# Editing a nanobody against a Pseudomonas KTSC domain

The binder, a nanobody, covers a surface of strands and adjoining loops on a KTSC domain-containing protein from an unclassified Pseudomonas. Hydrophobic side chains lie there among polar and charged ones.

Target sequence: MQRYKNLSGESGVIAFEIREGAILIEFHDQSLYLYNTEKPGTAALAQLQKLANAGQGLNSYITRHIGKNYFDKIR

Starting nanobody: QVQLVESGGGVVQPGRSLRLSCAASGSISSIYSMGWYRQAPGKQRELVASISTASGSTNYADSVKGRFTISRDNSKNTMYLQMNSLKPEDTAVYYCYAGTISFKSAYYVRIEYYWGQGTQVTVSS

Predicted starting complex, target first:
Amino acid sequence: MQRYKNLSGESGVIAFEIREGAILIEFHDQSLYLYNTEKPGTAALAQLQKLANAGQGLNSYITRHIGKNYFDKIR
Amino acid sequence: QVQLVESGGGVVQPGRSLRLSCAASGSISSIYSMGWYRQAPGKQRELVASISTASGSTNYADSVKGRFTISRDNSKNTMYLQMNSLKPEDTAVYYCYAGTISFKSAYYVRIEYYWGQGTQVTVSS
């Protein structure tokens, strides 16, 4: 798991792990969500990976465009 | 496979301090979270504190906020719980835990939890 930069200082995302075709995201409540090319799909996944590396806008993007369209809730 | 060994428990008077340690060994590179639970006699096990290994983000039970501090020494793979201003209500067996992640594929992530054997903390006059 890699630390999310949280450049705004107010994001609920704390860590992530990027793999080919997937991202795992850890939130401050210690929940873990898996996103992939099946859910939310290739274009949304690419945006998630981009925002995770940028350290800003990730949680906002999930709230606005993903909602509950994760592949699996791991925790 | 992760092994956890707690230490630092004991009997102390109210208002005193203790420091618990949890040393991790084995396949420790997959650990993403560590923390402490406690269980008093006749009560359910409750979360005390947790720490993310990636971010250092901490979480505390309301009953211990401001009195307890969780920390981790990455170089020694050891987690600590500093317990200040101890109260009789803090009397319990304290268990450390570690959560591990295995990212098997784009479709499968496995989590496993490992527990120490527990260390007794008794706060009494």
């Amino acid at each position: 798991m890699q630390r999310y930069k949280n450049l705004s200082g107010e994001s609920g995302v704390i860590a992530f792990e990027i793999r080919e075709g997937a991202i795992l995201i850890e939130f401050h409540d210690q929940s873990l969500y898996l996103y992939n090319t099946e859910k939310p799909g290739t274009a949304a996944l690419a945006q998630l990976q981009k925002l995770a590396n940028a350290g800003q806008g990730l949680n906002s993007y999930i709230t606005r465009h993903i909602g509950k369209n994760y592949f699996d809730k791991i925790r | 496979q992760v092994q956890l060994v707690e230490s630092g428990g004991g009997v102390v008077q109210p208002g005193r301090s203790l420091r618990l340690s949890c040393a991790a060994s084995g396949s420790i590179s997959s650990i993403y979270s560590m923390g402490w639970y406690r269980q008093a006699p006749g009560k359910q096990r409750e979360l005390v504190a947790s720490i993310s290994t990636a971010s250092g983000s901490t979480n505390y039970a309301d009953s211990v906020k401001g009195r307890f501090t969780i920390s981790r020494d990455n170089s020694k793979n050891t987690m600590y719980l500093q317990m200040n201003s101890l109260k009789p209500e803090d009397t319990a067996v304290y268990y450390c835990y570690a959560g591990t992640i295995s990212f098997k594929s784009a479709y499968y992530v496995r989590i496993e939890y490992y527990w120490g054997q527990g260390t007794q903390v008794t706060v009494s006059s």

All structures, and all verdicts on binding, are computed rather than measured. Numbering is sequential along each chain, not by an antibody scheme. Each trial edits the parent, the best nanobody so far.

## Trial 1: A54→L + F103→L

Q: Would A54→L + F103→L make the complex more or less stable?

A: Less stable, by prediction. In CDR3, F103 lies against target E17, R19, A22, L24 and L34, and the smaller leucine loses L24 and L34. In CDR2, L54 keeps target M1 and adds a backbone hydrogen bond to R3, but neighbouring S55 loses its packing. Poorer hydrophobic coverage may contribute.

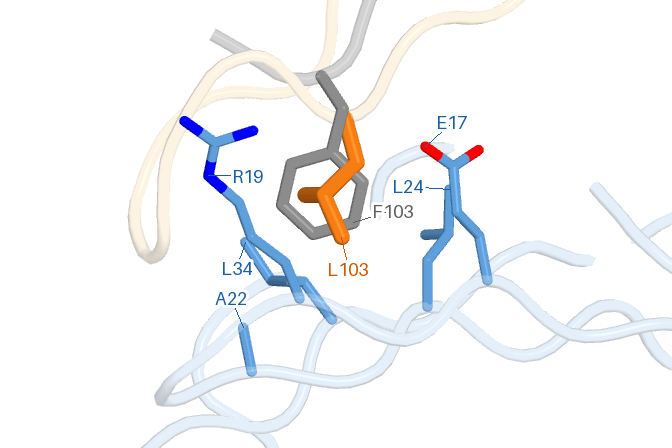
F103→L beside target E17, R19, A22, L24 and L34, with the old side chain gray, the new one orange and target residues blue. Here and below, any dashes link polar atoms that lie close in one sampled model; only those that persist from model to model count as bonds in the text.

## Trial 2: F103→L + I111→V

Q: Is F103→L + I111→V affinity-enhancing, affinity-reducing or neutral?

A: Strongly affinity-reducing in the model, which finds no reliable placement for the binder. Both edits shrink hydrophobic CDR3 side chains, with I111 originally touching target L32 and I74. Their individual effects cannot be separated.

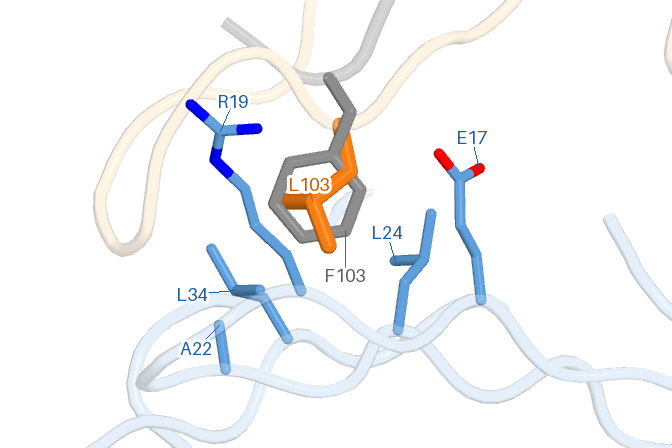
F103→L with target E17, R19, A22, L24 and L34.

## Trial 3: V109→M + Y113→Q

Q: Would V109→M + Y113→Q bind better or worse than the parent?

A: Far worse, the prediction says. In the parent's CDR3, V109 rests on target L34 and I74, and Y113 hydrogen-bonds to target R75. The variant's position is too uncertain for contacts to explain the loss.

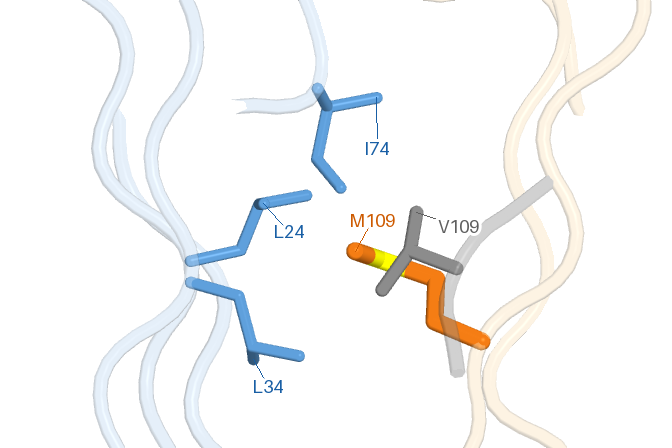
V109→M with target L24, L34 and I74.

## Trial 4: S33→G + S50→K

Q: How would S33→G + S50→K affect the complex's stability?

A: Predicted stability stays about equal. CDR1's S33 only grazes the target, and CDR2's K50 preserves serine's hydrogen bond to target Q30. Some packing by binder Y32, S55 and S57 disappears without evident cost.

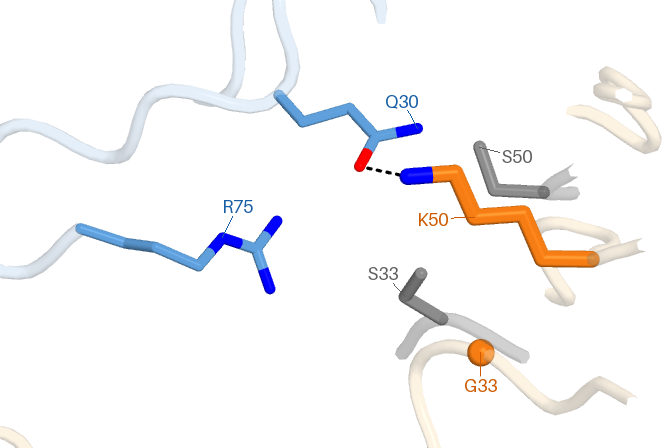
S50→K and S33→G with target Q30 and R75.

## Trial 5: F103→W

Q: Does F103→W enhance affinity, reduce it or leave it alone?

A: It enhances predicted affinity and becomes the parent. Tryptophan keeps all of phenylalanine's packing partners and hydrogen-bonds to target E17, though the backbone bond to R19 goes. A broad ring carrying an NH donor plausibly suits this hydrophobic patch with an acidic edge. Elsewhere, binder Y107 gains a hydrogen bond to target T37, while Y113 loses its bond to R75.

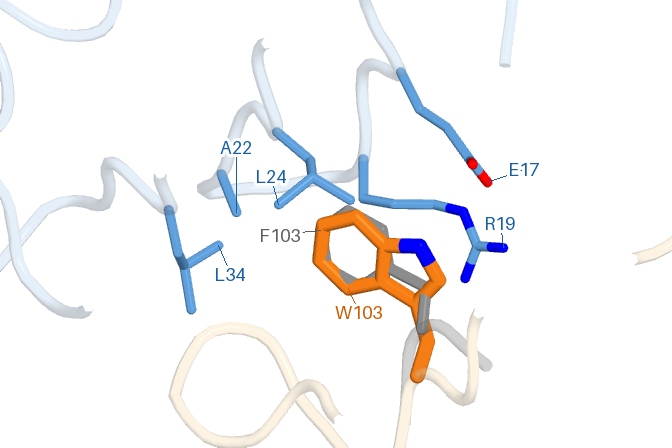
F103→W with target E17, R19, A22, L24 and L34.

## Trial 6: A106→N + Y107→L

Q: Would A106→N + Y107→L bind more or less tightly than the parent?

A: Less tightly, as modelled. In CDR3, N106 keeps the backbone bond to target N36 and adds contacts with E20 and A22. L107 retains target F71 but gives up N36 and T37. Losing the aromatic ring may outweigh asparagine's additions.

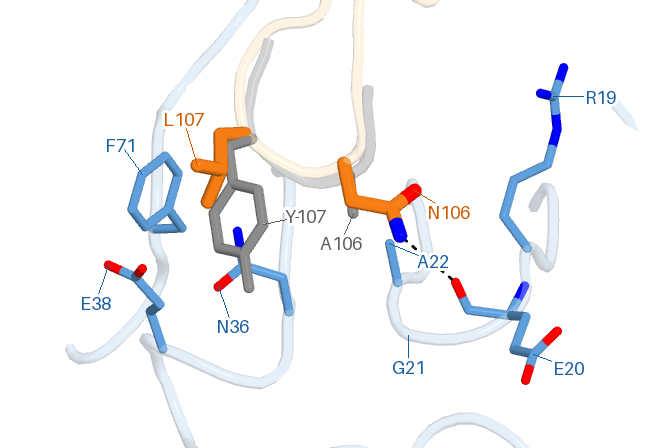
A106→N and Y107→L with target E20, A22, N36 and F71.

## Trial 7: I111→V + Y113→D

Q: With I111→V + Y113→D, is the complex more or less stable?

A: More stable, by computation, and both edits carry forward. Y113 only brushes target R75, whereas aspartate forms a salt bridge with it. V111 keeps target I74 and R75 but loses L32, and binder Y32 and Y107 lose hydrogen bonds. Charge pairing is the likely benefit, though neither edit is tested alone.

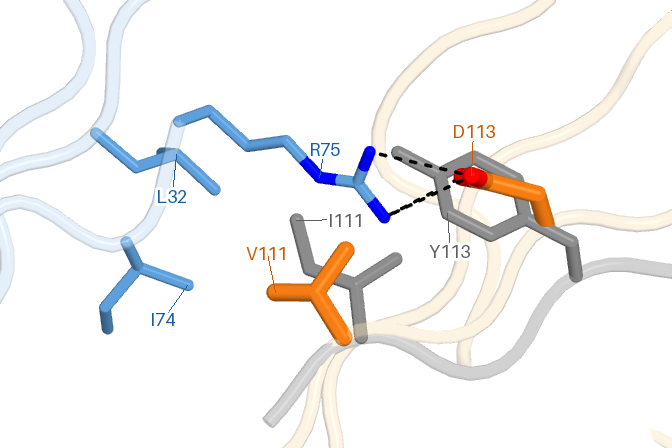
I111→V and Y113→D with target L32, I74 and R75.

## Trial 8: S55→F + E112→Q

Q: How does S55→F + E112→Q classify for affinity?

A: It is predicted to reduce affinity sharply. S55 sits against target I14, but phenylalanine merely skims R3, and binder A54 and N59 lose target M1 and H28. CDR3 position 112 loses only a faint touch on target R75. The bulky ring may be displacing CDR2.

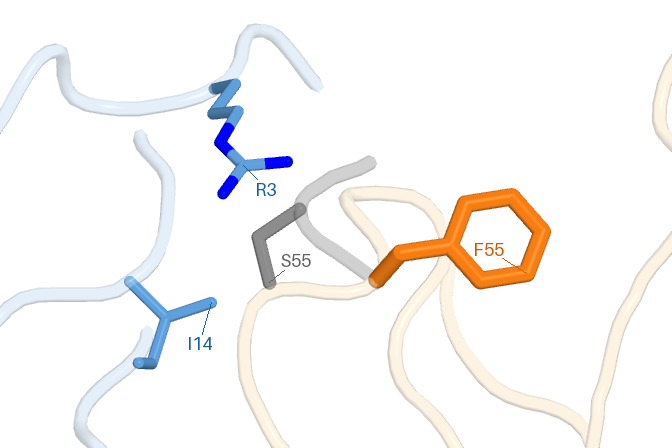
S55→F with target R3 and I14.

## Trial 9: Y108→E + E112→D

Q: Would Y108→E + E112→D bind better or worse than the parent?

A: Neither, as predicted binding is about the same. CDR3 position 108 grazes target L34 before and after, and D112 drops a marginal contact with target R75. Neither side chain seems to carry much of the interface.

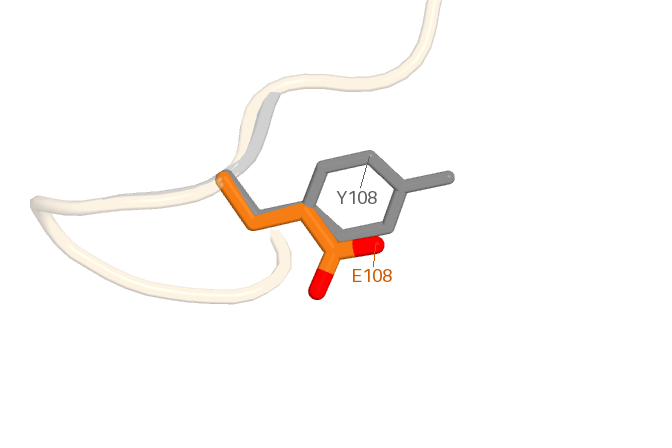
Close-up of Y108→E, with no target residue near enough to draw.

## Trial 10: S33→L + G99→A

Q: Would S33→L + G99→A stabilize or destabilize the complex?

A: The model finds it more stable, so both edits join the parent. Neither original residue holds the target steadily. Now L33 packs against target Q30, and CDR3's A99 lightly touches R75. Binder Y107 regains its bond to target T37, and V111's backbone bonds to R75. Leucine may fill a gap while alanine stiffens the loop, but the credit cannot be divided.

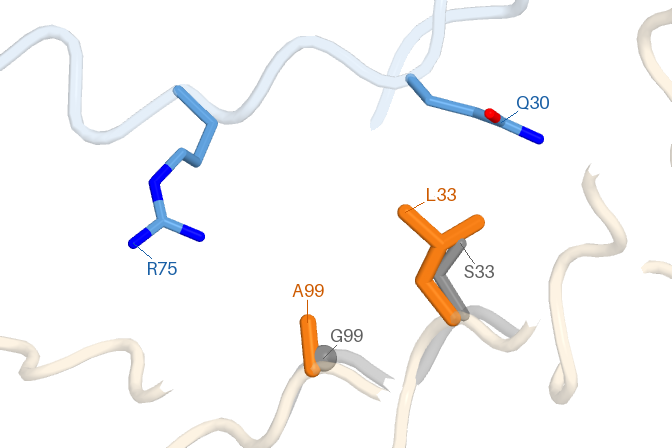
S33→L and G99→A with target Q30 and R75.

## Trial 11: W103→Y

Q: Is W103→Y enhancing, reducing or neutral for affinity?

A: Strongly reducing, by prediction. Tyrosine still touches target E17, R19 and L24, but loses A22, L34 and the hydrogen bond to E17. The bonds just gained by binder Y107 and V111 also vanish. Tryptophan's size and donor geometry apparently matter beyond aromaticity alone.

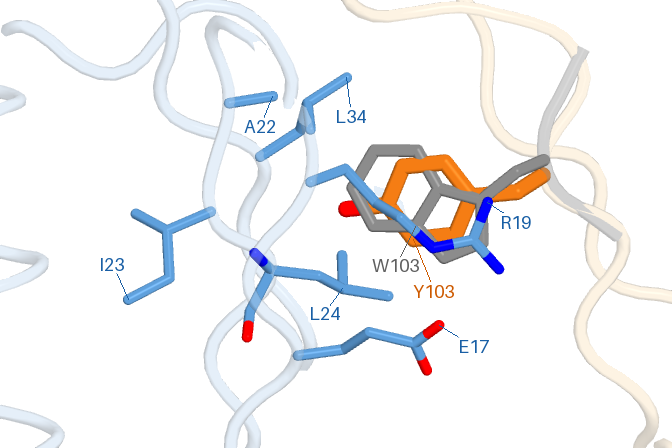
W103→Y with target E17, R19, A22, L24 and L34.

## Trial 12: V109→N

Q: Would V109→N improve or weaken binding?

A: Computed binding is much weaker. Asparagine keeps target I74 but loses L34, and binder I101 loses target M1. A new bond from binder Y97 to target R75 does not compensate. A polar amide is probably costly between hydrophobic side chains.

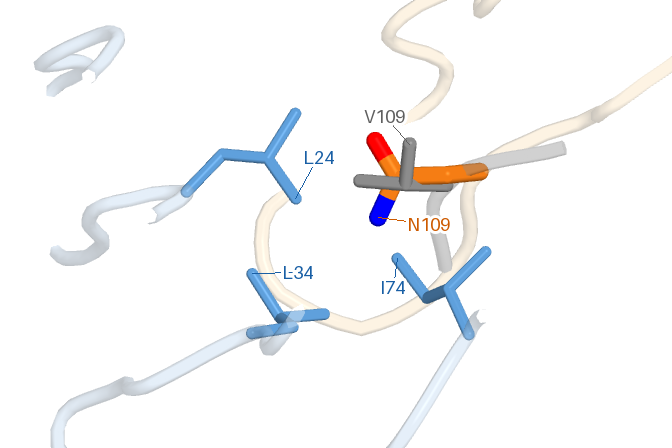
V109→N with target L24, L34 and I74.

## Trial 13: S50→N + A106→G

Q: If S50→N + A106→G went in, would the complex be more or less stable?

A: Far less stable, as modelled. N50 keeps the hydrogen bond to target Q30 and adds packing. G106 loses the backbone bond to target N36, and neighbouring Y107 lets go of N36, T37 and F71. Glycine's flexibility may unsettle this stretch of CDR3, though the paired edit leaves that unproven.

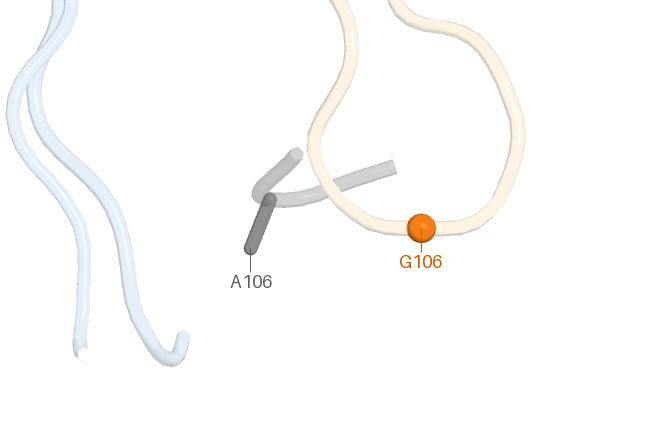
A106→G, with the old binder laid onto the new pose and no target residue near enough to draw.

## Trial 14: I51→K + D113→L

Q: Which affinity class fits I51→K + D113→L?

A: Affinity-reducing, by computation. CDR2 position 51 hardly meets target Q30 with either side chain. Uncharged L113 cannot keep the salt bridge to target R75, and binder V111 and N59 lose hydrogen bonds. This fits a role for the charge pair, although K51 may contribute.

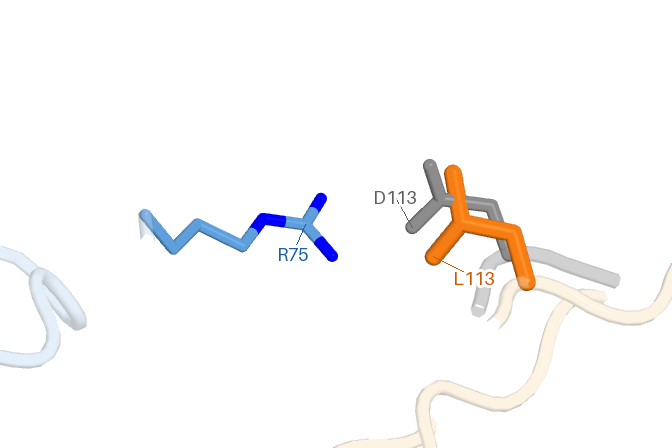
D113→L with target R75.

## Trial 15: S55→D + N59→D

Q: Would S55→D + N59→D bind better or worse than the parent?

A: Far worse, by prediction. D55 still touches target I14, but D59 loses the hydrogen bond to the backbone of target H28, and binder S57 leaves I14. Aspartate lacks asparagine's side-chain donor, and charge beside hydrophobic I14 may also be unwelcome.

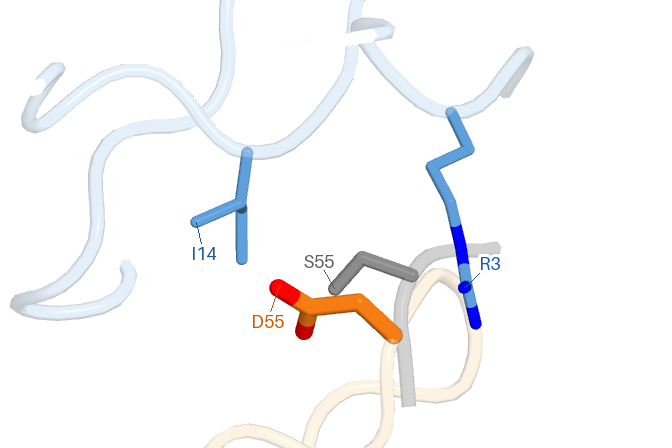
S55→D with target R3 and I14.

## Trial 16: S52→L + Y108→D

Q: What would S52→L + Y108→D do to stability?

A: Predicted stability falls steeply. In CDR2, L52 trades serine's hydrogen bond to target E26 for packing against I14 and E26, while binder Y32, A54 and S57 lose contacts. Position 108 remains peripheral and tolerated an acid earlier, making leucine the likelier cause.

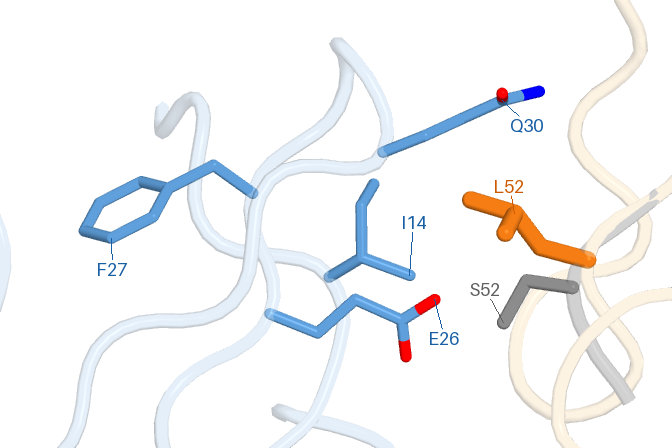
S52→L with target I14, E26, F27 and Q30.

## Trial 17: S57→T + Y107→F

Q: Is S57→T + Y107→F affinity-enhancing, affinity-reducing or neutral?

A: Neutral in the model, so the parent stays. T57 touches target I14 as serine does. F107 keeps target N36 and F71 without the hydrogen bond to T37, suggesting that the ring matters more than its hydroxyl.

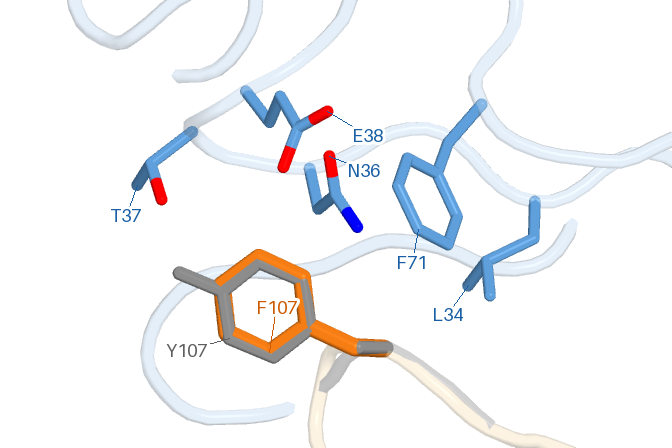
Y107→F with target L34, N36, T37, E38 and F71.

## The resulting design

The best design comes from trial 10 and carries S33→L + G99→A + F103→W + I111→V + Y113→D. It is predicted to bind far better than the start, with a confidently modelled interface.

Final nanobody: QVQLVESGGGVVQPGRSLRLSCAASGSISSIYLMGWYRQAPGKQRELVASISTASGSTNYADSVKGRFTISRDNSKNTMYLQMNSLKPEDTAVYYCYAATISWKSAYYVRVEDYWGQGTQVTVSS

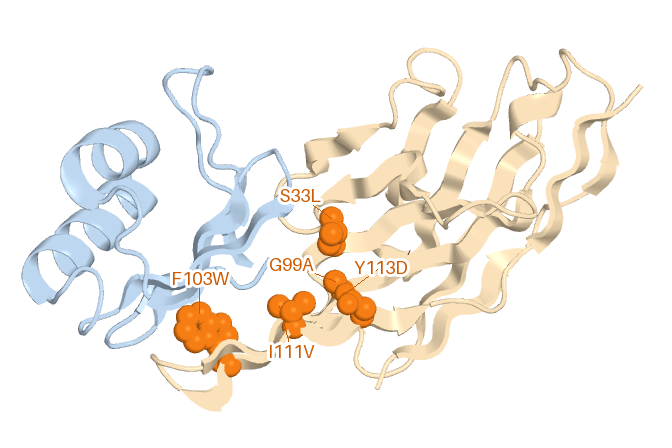
The final complex, with the target pale blue, the binder pale orange and side chains that differ from the start as orange spheres.

## What this target wants

The predictions favor a CDR3 that covers target L24, L32, L34 and I74 with hydrophobic side chains. The clearest preferences, from single edits, are tryptophan at binder 103, which also bonds to target E17, and valine over asparagine at 109. Binder I101 and V111 complete this cover.

Paired edits suggest an aromatic ring at binder 107 against target F71, aspartate at 113 facing target R75, and L33 together with A99. In CDR2, they favor small, uncharged residues at 52 and 55, and keeping the hydrogen bonds from S52 to target E26 and from N59 to target H28. Binder positions 108 and 112 appear more permissive.

The predictions argue against smaller side chains at binder 103 and a polar one at 109. Less certainly, they disfavor glycine at 106, bulk at 52 or 55, and acids at 55 or 59.